# Recognition of ubiquitin-like protein 5 by a helical minibinder

The target was ubiquitin-like protein 5 from Drosophila melanogaster, a small protein with a ubiquitin-type fold. Its binding site consisted mostly of loops, together with a short stretch of helix.

Target sequence: MIEITCNDRLGKKVRVKCNPDDTIGDLKKLIAAQTGTKHEKIVLKKWYTIFKDPIRLSDYEIHDGMNLELYYQ

Starting minibinder, 93 residues: SRLMAVRLIVPINQVFELLPNRLPEETYRRLDDVTRRVIEALDELVDKDAGDDEAIAYYIRKMKEVKEEAKRSPAAAERAIRVLEEAEAMLNQ

Predicted starting complex, target first:
Amino acid sequence: MIEITCNDRLGKKVRVKCNPDDTIGDLKKLIAAQTGTKHEKIVLKKWYTIFKDPIRLSDYEIHDGMNLELYYQ
Amino acid sequence: SRLMAVRLIVPINQVFELLPNRLPEETYRRLDDVTRRVIEALDELVDKDAGDDEAIAYYIRKMKEVKEEAKRSPAAAERAIRVLEEAEAMLNQ
Repeated sequence: MIEITCNDRLGKKVRVKCNPDDTIGDLKKLIAAQTGTKHEKIVLKKWYTIFKDPIRLSDYEIHDGMNLELYYQ
Repeated sequence: SRLMAVRLIVPINQVFELLPNRLPEETYRRLDDVTRRVIEALDELVDKDAGDDEAIAYYIRKMKEVKEEAKRSPAAAERAIRVLEEAEAMLNQ
């Protein structure tokens, strides 16, 4: 179990507990449930990476306490 | 393969995260430009589940070496540019 902080462009933080074996798609669904949004509209980024839905968090080396950028499309 | 492309994307971002805003403007621009092109090409490999895994593995190793150098010195930026230019050439084959 790890905790990820997702920061939107308005400065709001969404803290989500998840498993490293979850996919990015799974993480988006957890965020959507917590924020009342649709997971299909969520984009997660860090630096040059736009995180792709089928890839596991562990494969991107996303770690406990990591900050991700949260966008809605 | 999709997984191997992701494994190269990771150290590329890590190198960029380690290099401080102390780079000369020209060096920063060169690094930014080549990084964007390489990441875009790798993202296509992720989408298509494609790419030369042996060649990608070589560049994973090279980028991890650059990452270790970047922890100690901003001079790693010039090496990052050279490795990324080579990776770009490989991805365009």

The target's loops presented Trp47, Tyr48, Thr49, Ile50, Lys52, Pro54, Ile55 and Glu61, while Asp59 and Tyr60 were helical. The binder faced this site with its first two helices. Each variant was made from the incumbent, the best design up to that point, and compared with it. All structures and outcomes here came from computational prediction, and none was measured in an experiment.

## The binder's helices near target Lys52 and Asp59

D43M, in helix 2, was expected to reduce affinity greatly. The binder's Asp43 had rested against target Lys52, whereas methionine met target Ile55 and Tyr60 in a different binding orientation. Trading a carboxylate beside a lysine for a hydrophobic chain may have drawn the helix toward a less suitable arrangement.

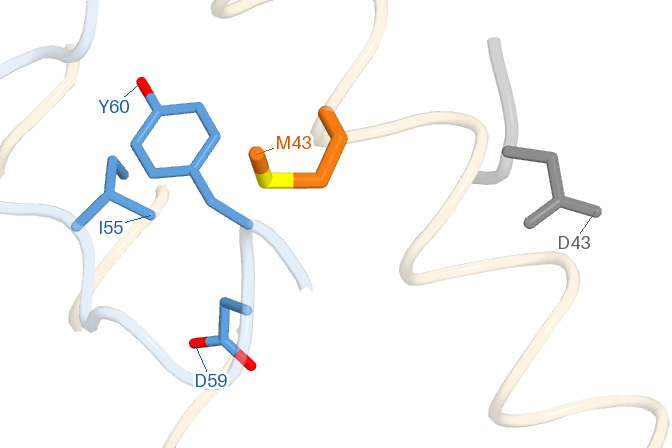
D43M with target Ile55, Asp59 and Tyr60, the old binder laid onto the new pose, showing the old side chain in gray, the new in orange and target residues in blue. These views use one predicted model apiece and draw its polar contacts as dashes; only those that persist from model to model count as bonds in the text.

L3N, in helix 1, left predicted affinity essentially unchanged and was not kept. Leucine had lain against target Asp59, which asparagine only grazed, and binder Phe16 lost contact with target Trp47. Close contact between a leucine and an acidic residue apparently contributed little.

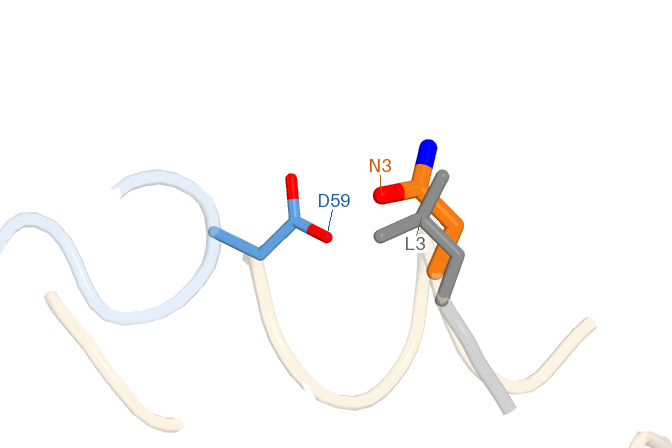
L3N beside target Asp59.

## Helix 2 across target Tyr48

Together, D32M and R36E were expected to reduce affinity. Both new side chains still touched target Tyr48, but methionine lacked the hydrogen bond that Asp32 had made to it. Binder Asn13 also lost its bond to the Tyr48 backbone, although binder Glu17 gained a salt bridge to target Lys46. The lost hydrogen bonds were a plausible cause, but the effects of the two mutations were not separated.

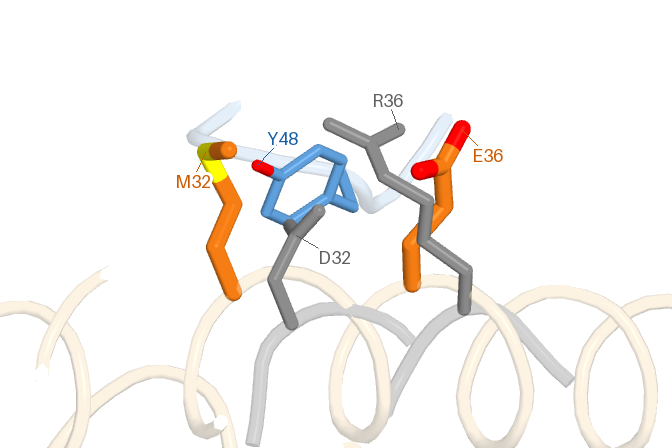
D32M and R36E around target Tyr48.

For R36W, no appreciable change in affinity was predicted, and arginine stayed. Tryptophan leaned on target Tyr48 as arginine had, and binder Pro20 came into contact with target Trp47. A positive charge therefore seemed dispensable at position 36.

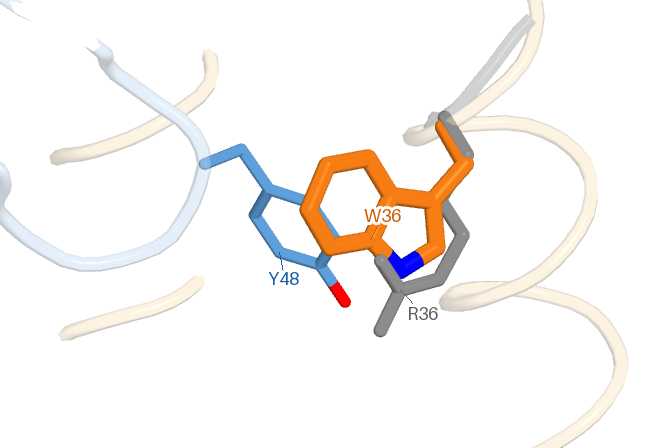
R36W beside target Tyr48.

## The face of helix 1 and its neighbors

Combining V6W in helix 1 with V46R in helix 2 was expected to reduce affinity sharply. Binder Val6 had nestled among target Ile55, Asp59 and Tyr60, and Val46 against target Lys52 and Ile55. The variant could not be placed reliably on the target. Crowding by the indole and repulsion between arginine and Lys52 were both possible reasons.

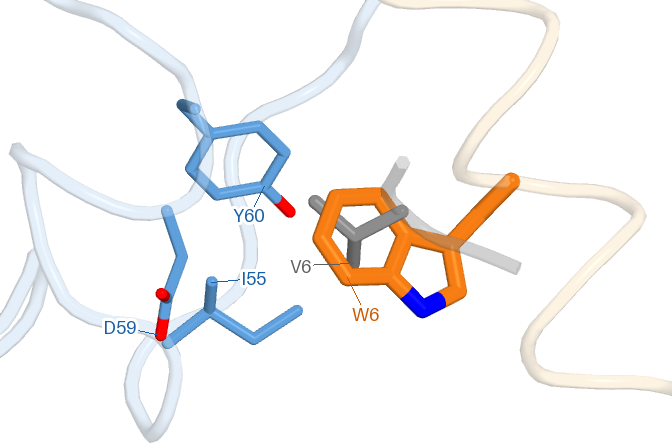
V6W with target Ile55, Asp59 and Tyr60.

Q14Y with E17L, both in helix 1, was also expected to reduce affinity greatly. Binder Gln14 had hydrogen-bonded to target Glu61, and Glu17 had lain against target Trp47. No dependable binding geometry emerged once these polar residues were replaced, so the loss could not be traced to either one.

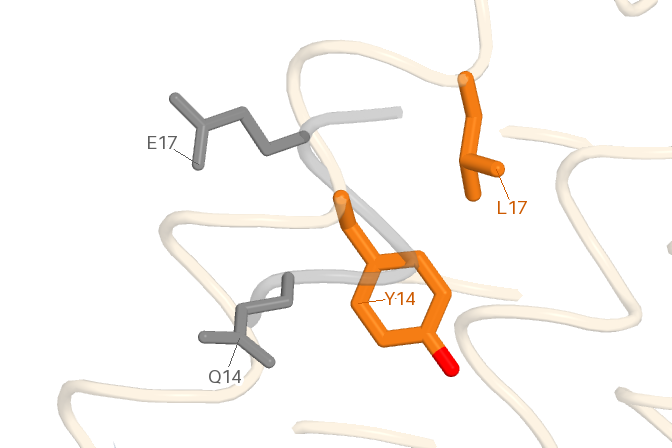
Q14Y and E17L, with the old binder laid onto the new pose and no target residue near enough to draw.

The single mutation V6L brought a large predicted reduction in affinity. Leucine still touched target Ile55 and Tyr60 but no longer Asp59. Along the same helix, binder Arg2, Leu3 and Ile9 lost their contacts with target Ile55, Asp59 and Thr49, respectively. One extra carbon seemed enough to wedge the helix away, suggesting that size mattered here even when hydrophobic character was preserved.

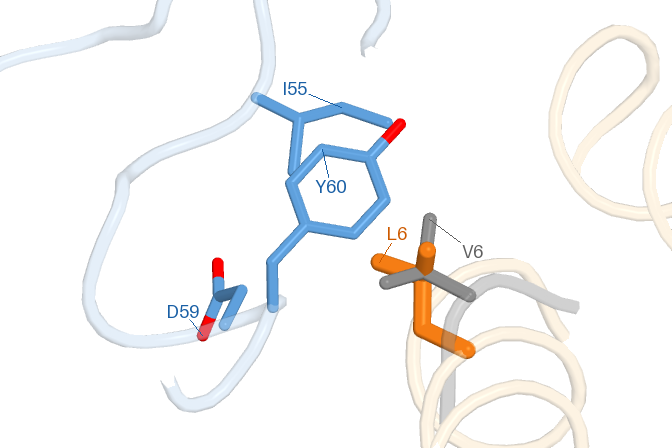
V6L with target Ile55, Asp59 and Tyr60.

## Around target Trp47 and Tyr48

P24D, in a binder loop, together with T35K in helix 2, was expected to reduce affinity. Position 24 had no persistent target contact before or after. Thr35 had sat against target Tyr48, whereas lysine only brushed Trp47 and Tyr48. Binder Ile39 gained contact with target Thr49 and binder Asp43 a bond to the Ile50 backbone, but binder Asn13 and Phe16 lost their interactions with Tyr48. Lysine may have covered the rings poorly, or removing proline may have loosened the loop.

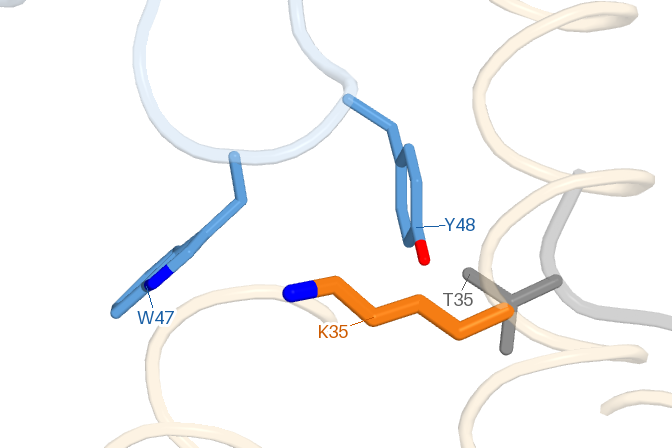
T35K beside target Trp47 and Tyr48.

F16W, in helix 1, was expected to enhance affinity greatly, and this variant became the incumbent. Tryptophan touched the same target residues as phenylalanine, Trp47 and Tyr48. With no new partner to explain the gain, the likely reason was that the broader indole covered those rings more fully.

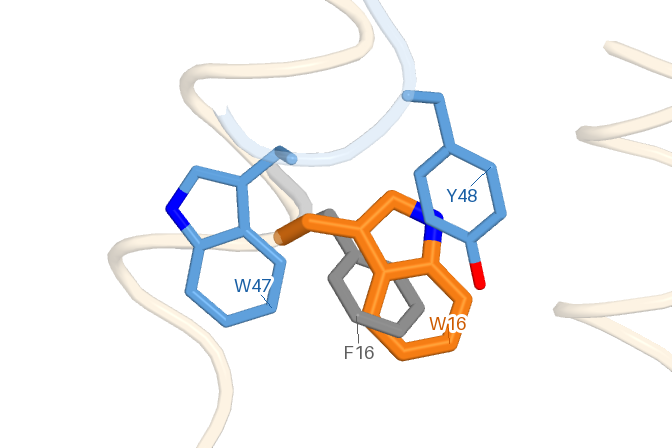
F16W beside target Trp47 and Tyr48.

Adding E17V in helix 1 and I39F in helix 2 was expected to reduce affinity severely. Valine retained the contact with target Trp47, and phenylalanine reached target Thr49 as well as Tyr48. Elsewhere, binder Val6 gained contact with target Asp59, while binder Asn13 lost contact with Trp47. These modest shifts did not explain so large a loss or show which mutation caused it.

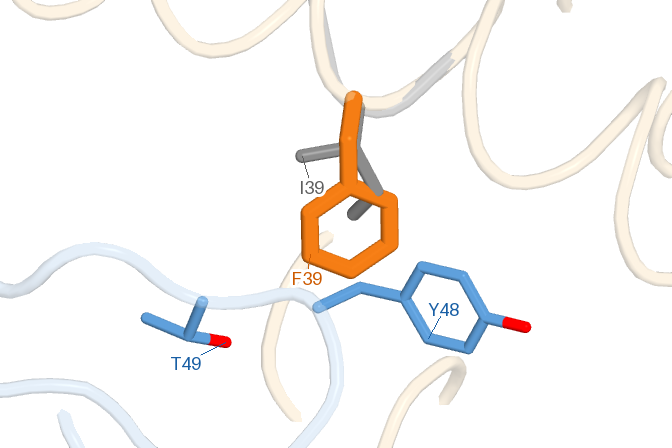
I39F with target Tyr48 and Thr49.

W16I was expected to reduce affinity, so tryptophan remained. Isoleucine still reached target Trp47 and Tyr48, but a small branched chain presumably offered them less surface than a flat indole.

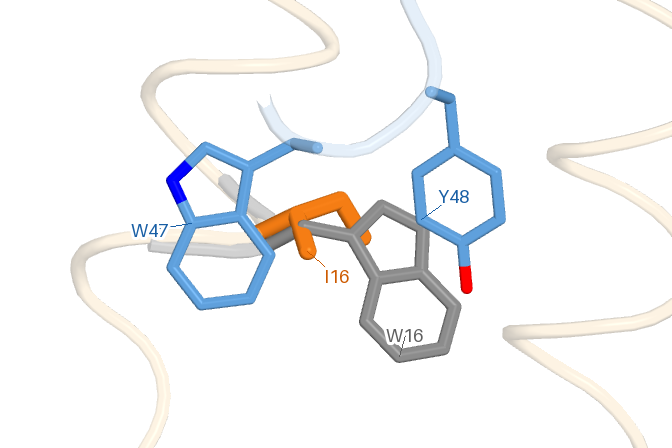
W16I beside target Trp47 and Tyr48.

T35F was expected to enhance affinity and joined Trp16 in the incumbent. Where threonine had touched only target Tyr48, phenylalanine spanned Trp47 and Tyr48, probably giving both rings a better nonpolar partner. Binder Val6 gained contact with target Asp59, binder Ile39 reached target Thr49, and binder Asp43 bonded to the backbone of target Ile50. In exchange, target Tyr48 lost its contact with binder Trp16 and its backbone bond to binder Asn13.

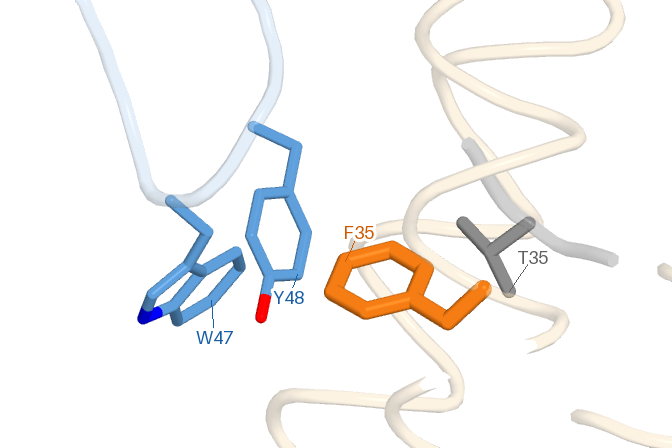
T35F beside target Trp47 and Tyr48.

## Helix 2 along the target's loop backbone

On its own, D43N was expected to reduce affinity greatly. Aspartate had hydrogen-bonded to the backbone of target Ile50 and rested against Lys52, but with asparagine the binder's placement became uncertain. The incumbent kept Asp43, and there were no reliable new contacts to explain the loss.

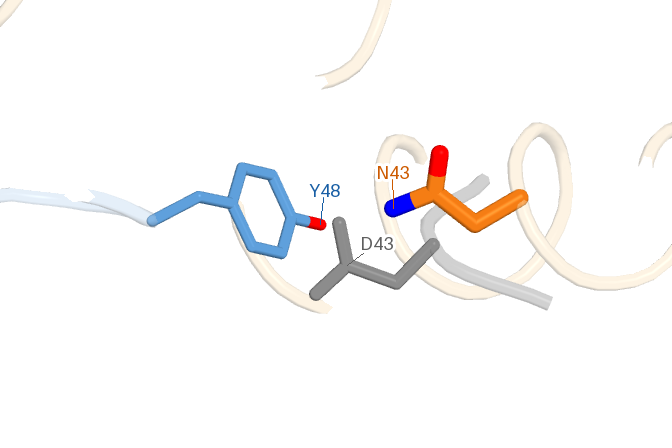
D43N with target Tyr48, the old binder laid onto the new pose.

D43N paired with M63L was expected to enhance affinity slightly, and both mutations were carried forward. Asn43 gave up the contact with target Lys52 and hydrogen-bonded to the backbone of target Tyr48 and Ile50, a role suited to an amide that can both donate and accept. Binder position 63, in helix 3, had no lasting target contact as methionine or leucine. Yet M63L was all that separated this variant from the preceding one. It may have acted through the binder's internal packing, though the interface contacts did not show how.

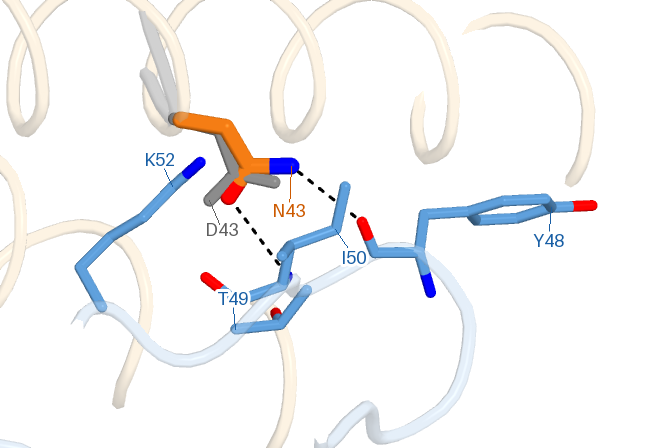
D43N with target Tyr48, Thr49, Ile50 and Lys52.

## Side chains facing target Ile55 and the aromatic loop

R2V, near the start of helix 1, was expected to reduce affinity sharply. Arginine had lain against target Ile55, and the valine variant had no well-defined position on the target. Valine may have lacked the reach of arginine's long stem, or its branching may have unsettled the helix.

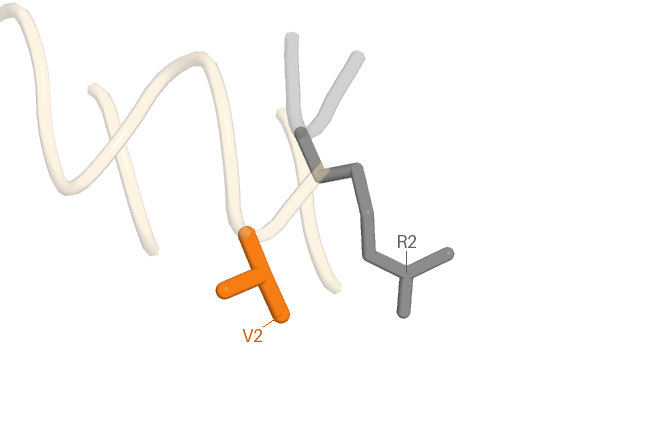
R2V, with the old binder laid onto the new pose and no target residue near enough to draw.

The reversion W16F was expected to leave affinity about the same, and Trp16 was retained. Either ring now touched only target Trp47. Tryptophan's earlier advantage thus depended on its surroundings, perhaps because binder Phe35 had since taken over part of the task of covering the aromatic pair.

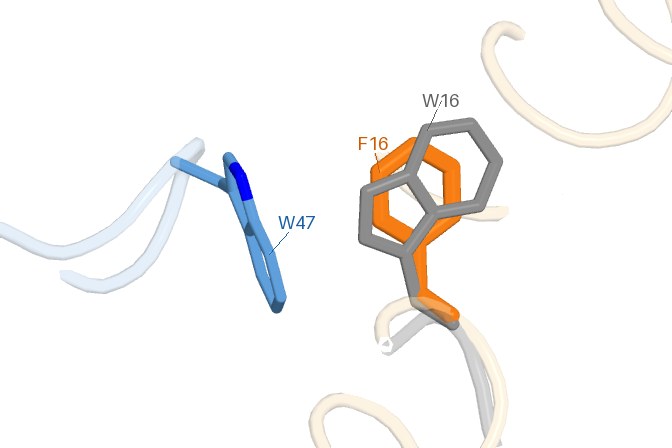
W16F beside target Trp47.

I39T, in helix 2, was expected to reduce affinity and was not adopted. Threonine kept isoleucine's contacts with target Tyr48 and Thr49, and binder Arg2 gained one with target Pro54. The smaller, more polar side chain probably filled the space beside the tyrosine less well.

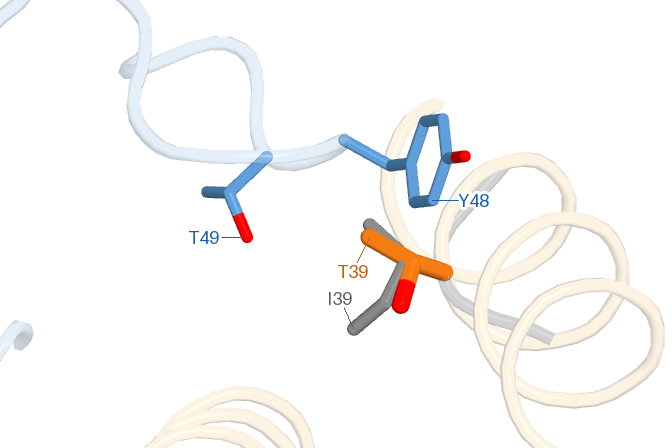
I39T with target Tyr48 and Thr49.

## The interface as a whole

The best design carried F16W, T35F, D43N and M63L, which together were expected to enhance affinity greatly over the starting design.

Final sequence: SRLMAVRLIVPINQVWELLPNRLPEETYRRLDDVFRRVIEALNELVDKDAGDDEAIAYYIRKLKEVKEEAKRSPAAAERAIRVLEEAEAMLNQ

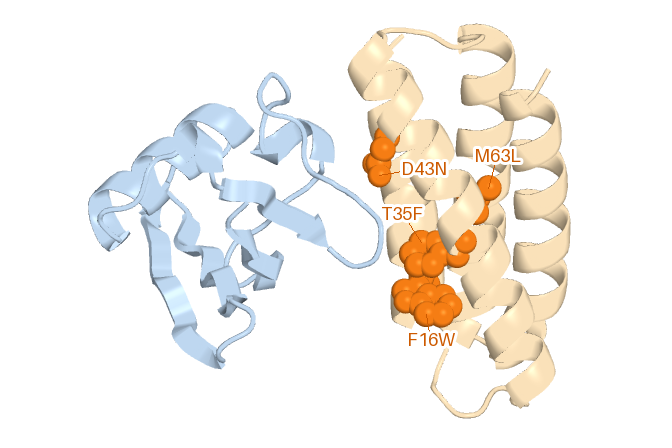
The whole final complex, with the target in pale blue, the binder in pale orange and side chains that differ from the start as orange spheres.

The predictions favored a binder that covered target Trp47 and Tyr48 with aromatic side chains: phenylalanine at position 35 and tryptophan at 16, where phenylalanine served about equally in the final background. Isoleucine at 39 supplied adjoining nonpolar surface. Toward target Ile55 and Tyr60, they favored a compact valine at binder position 6 and an arginine at 2, while positions 3 and 36 tolerated the single replacements tried.

Among polar contacts, the favored design kept binder Asp32 bonded to target Tyr48, Asn13 to target Thr49 and Gln14 to target Glu61, and Asp47 in a salt bridge with target Lys52, though none was tested alone. Binder position 43 suited a short polar side chain able to bond to the target backbone, either aspartate or, when accompanied by Leu63, asparagine.

The changes to avoid, by these predictions, were extra bulk at binder position 6, valine at 2, isoleucine at 16, threonine at 39, and methionine or an unaccompanied asparagine at 43. The combinations D32M with R36E, V6W with V46R, Q14Y with E17L, P24D with T35K, and E17V with I39F were disfavored as pairs.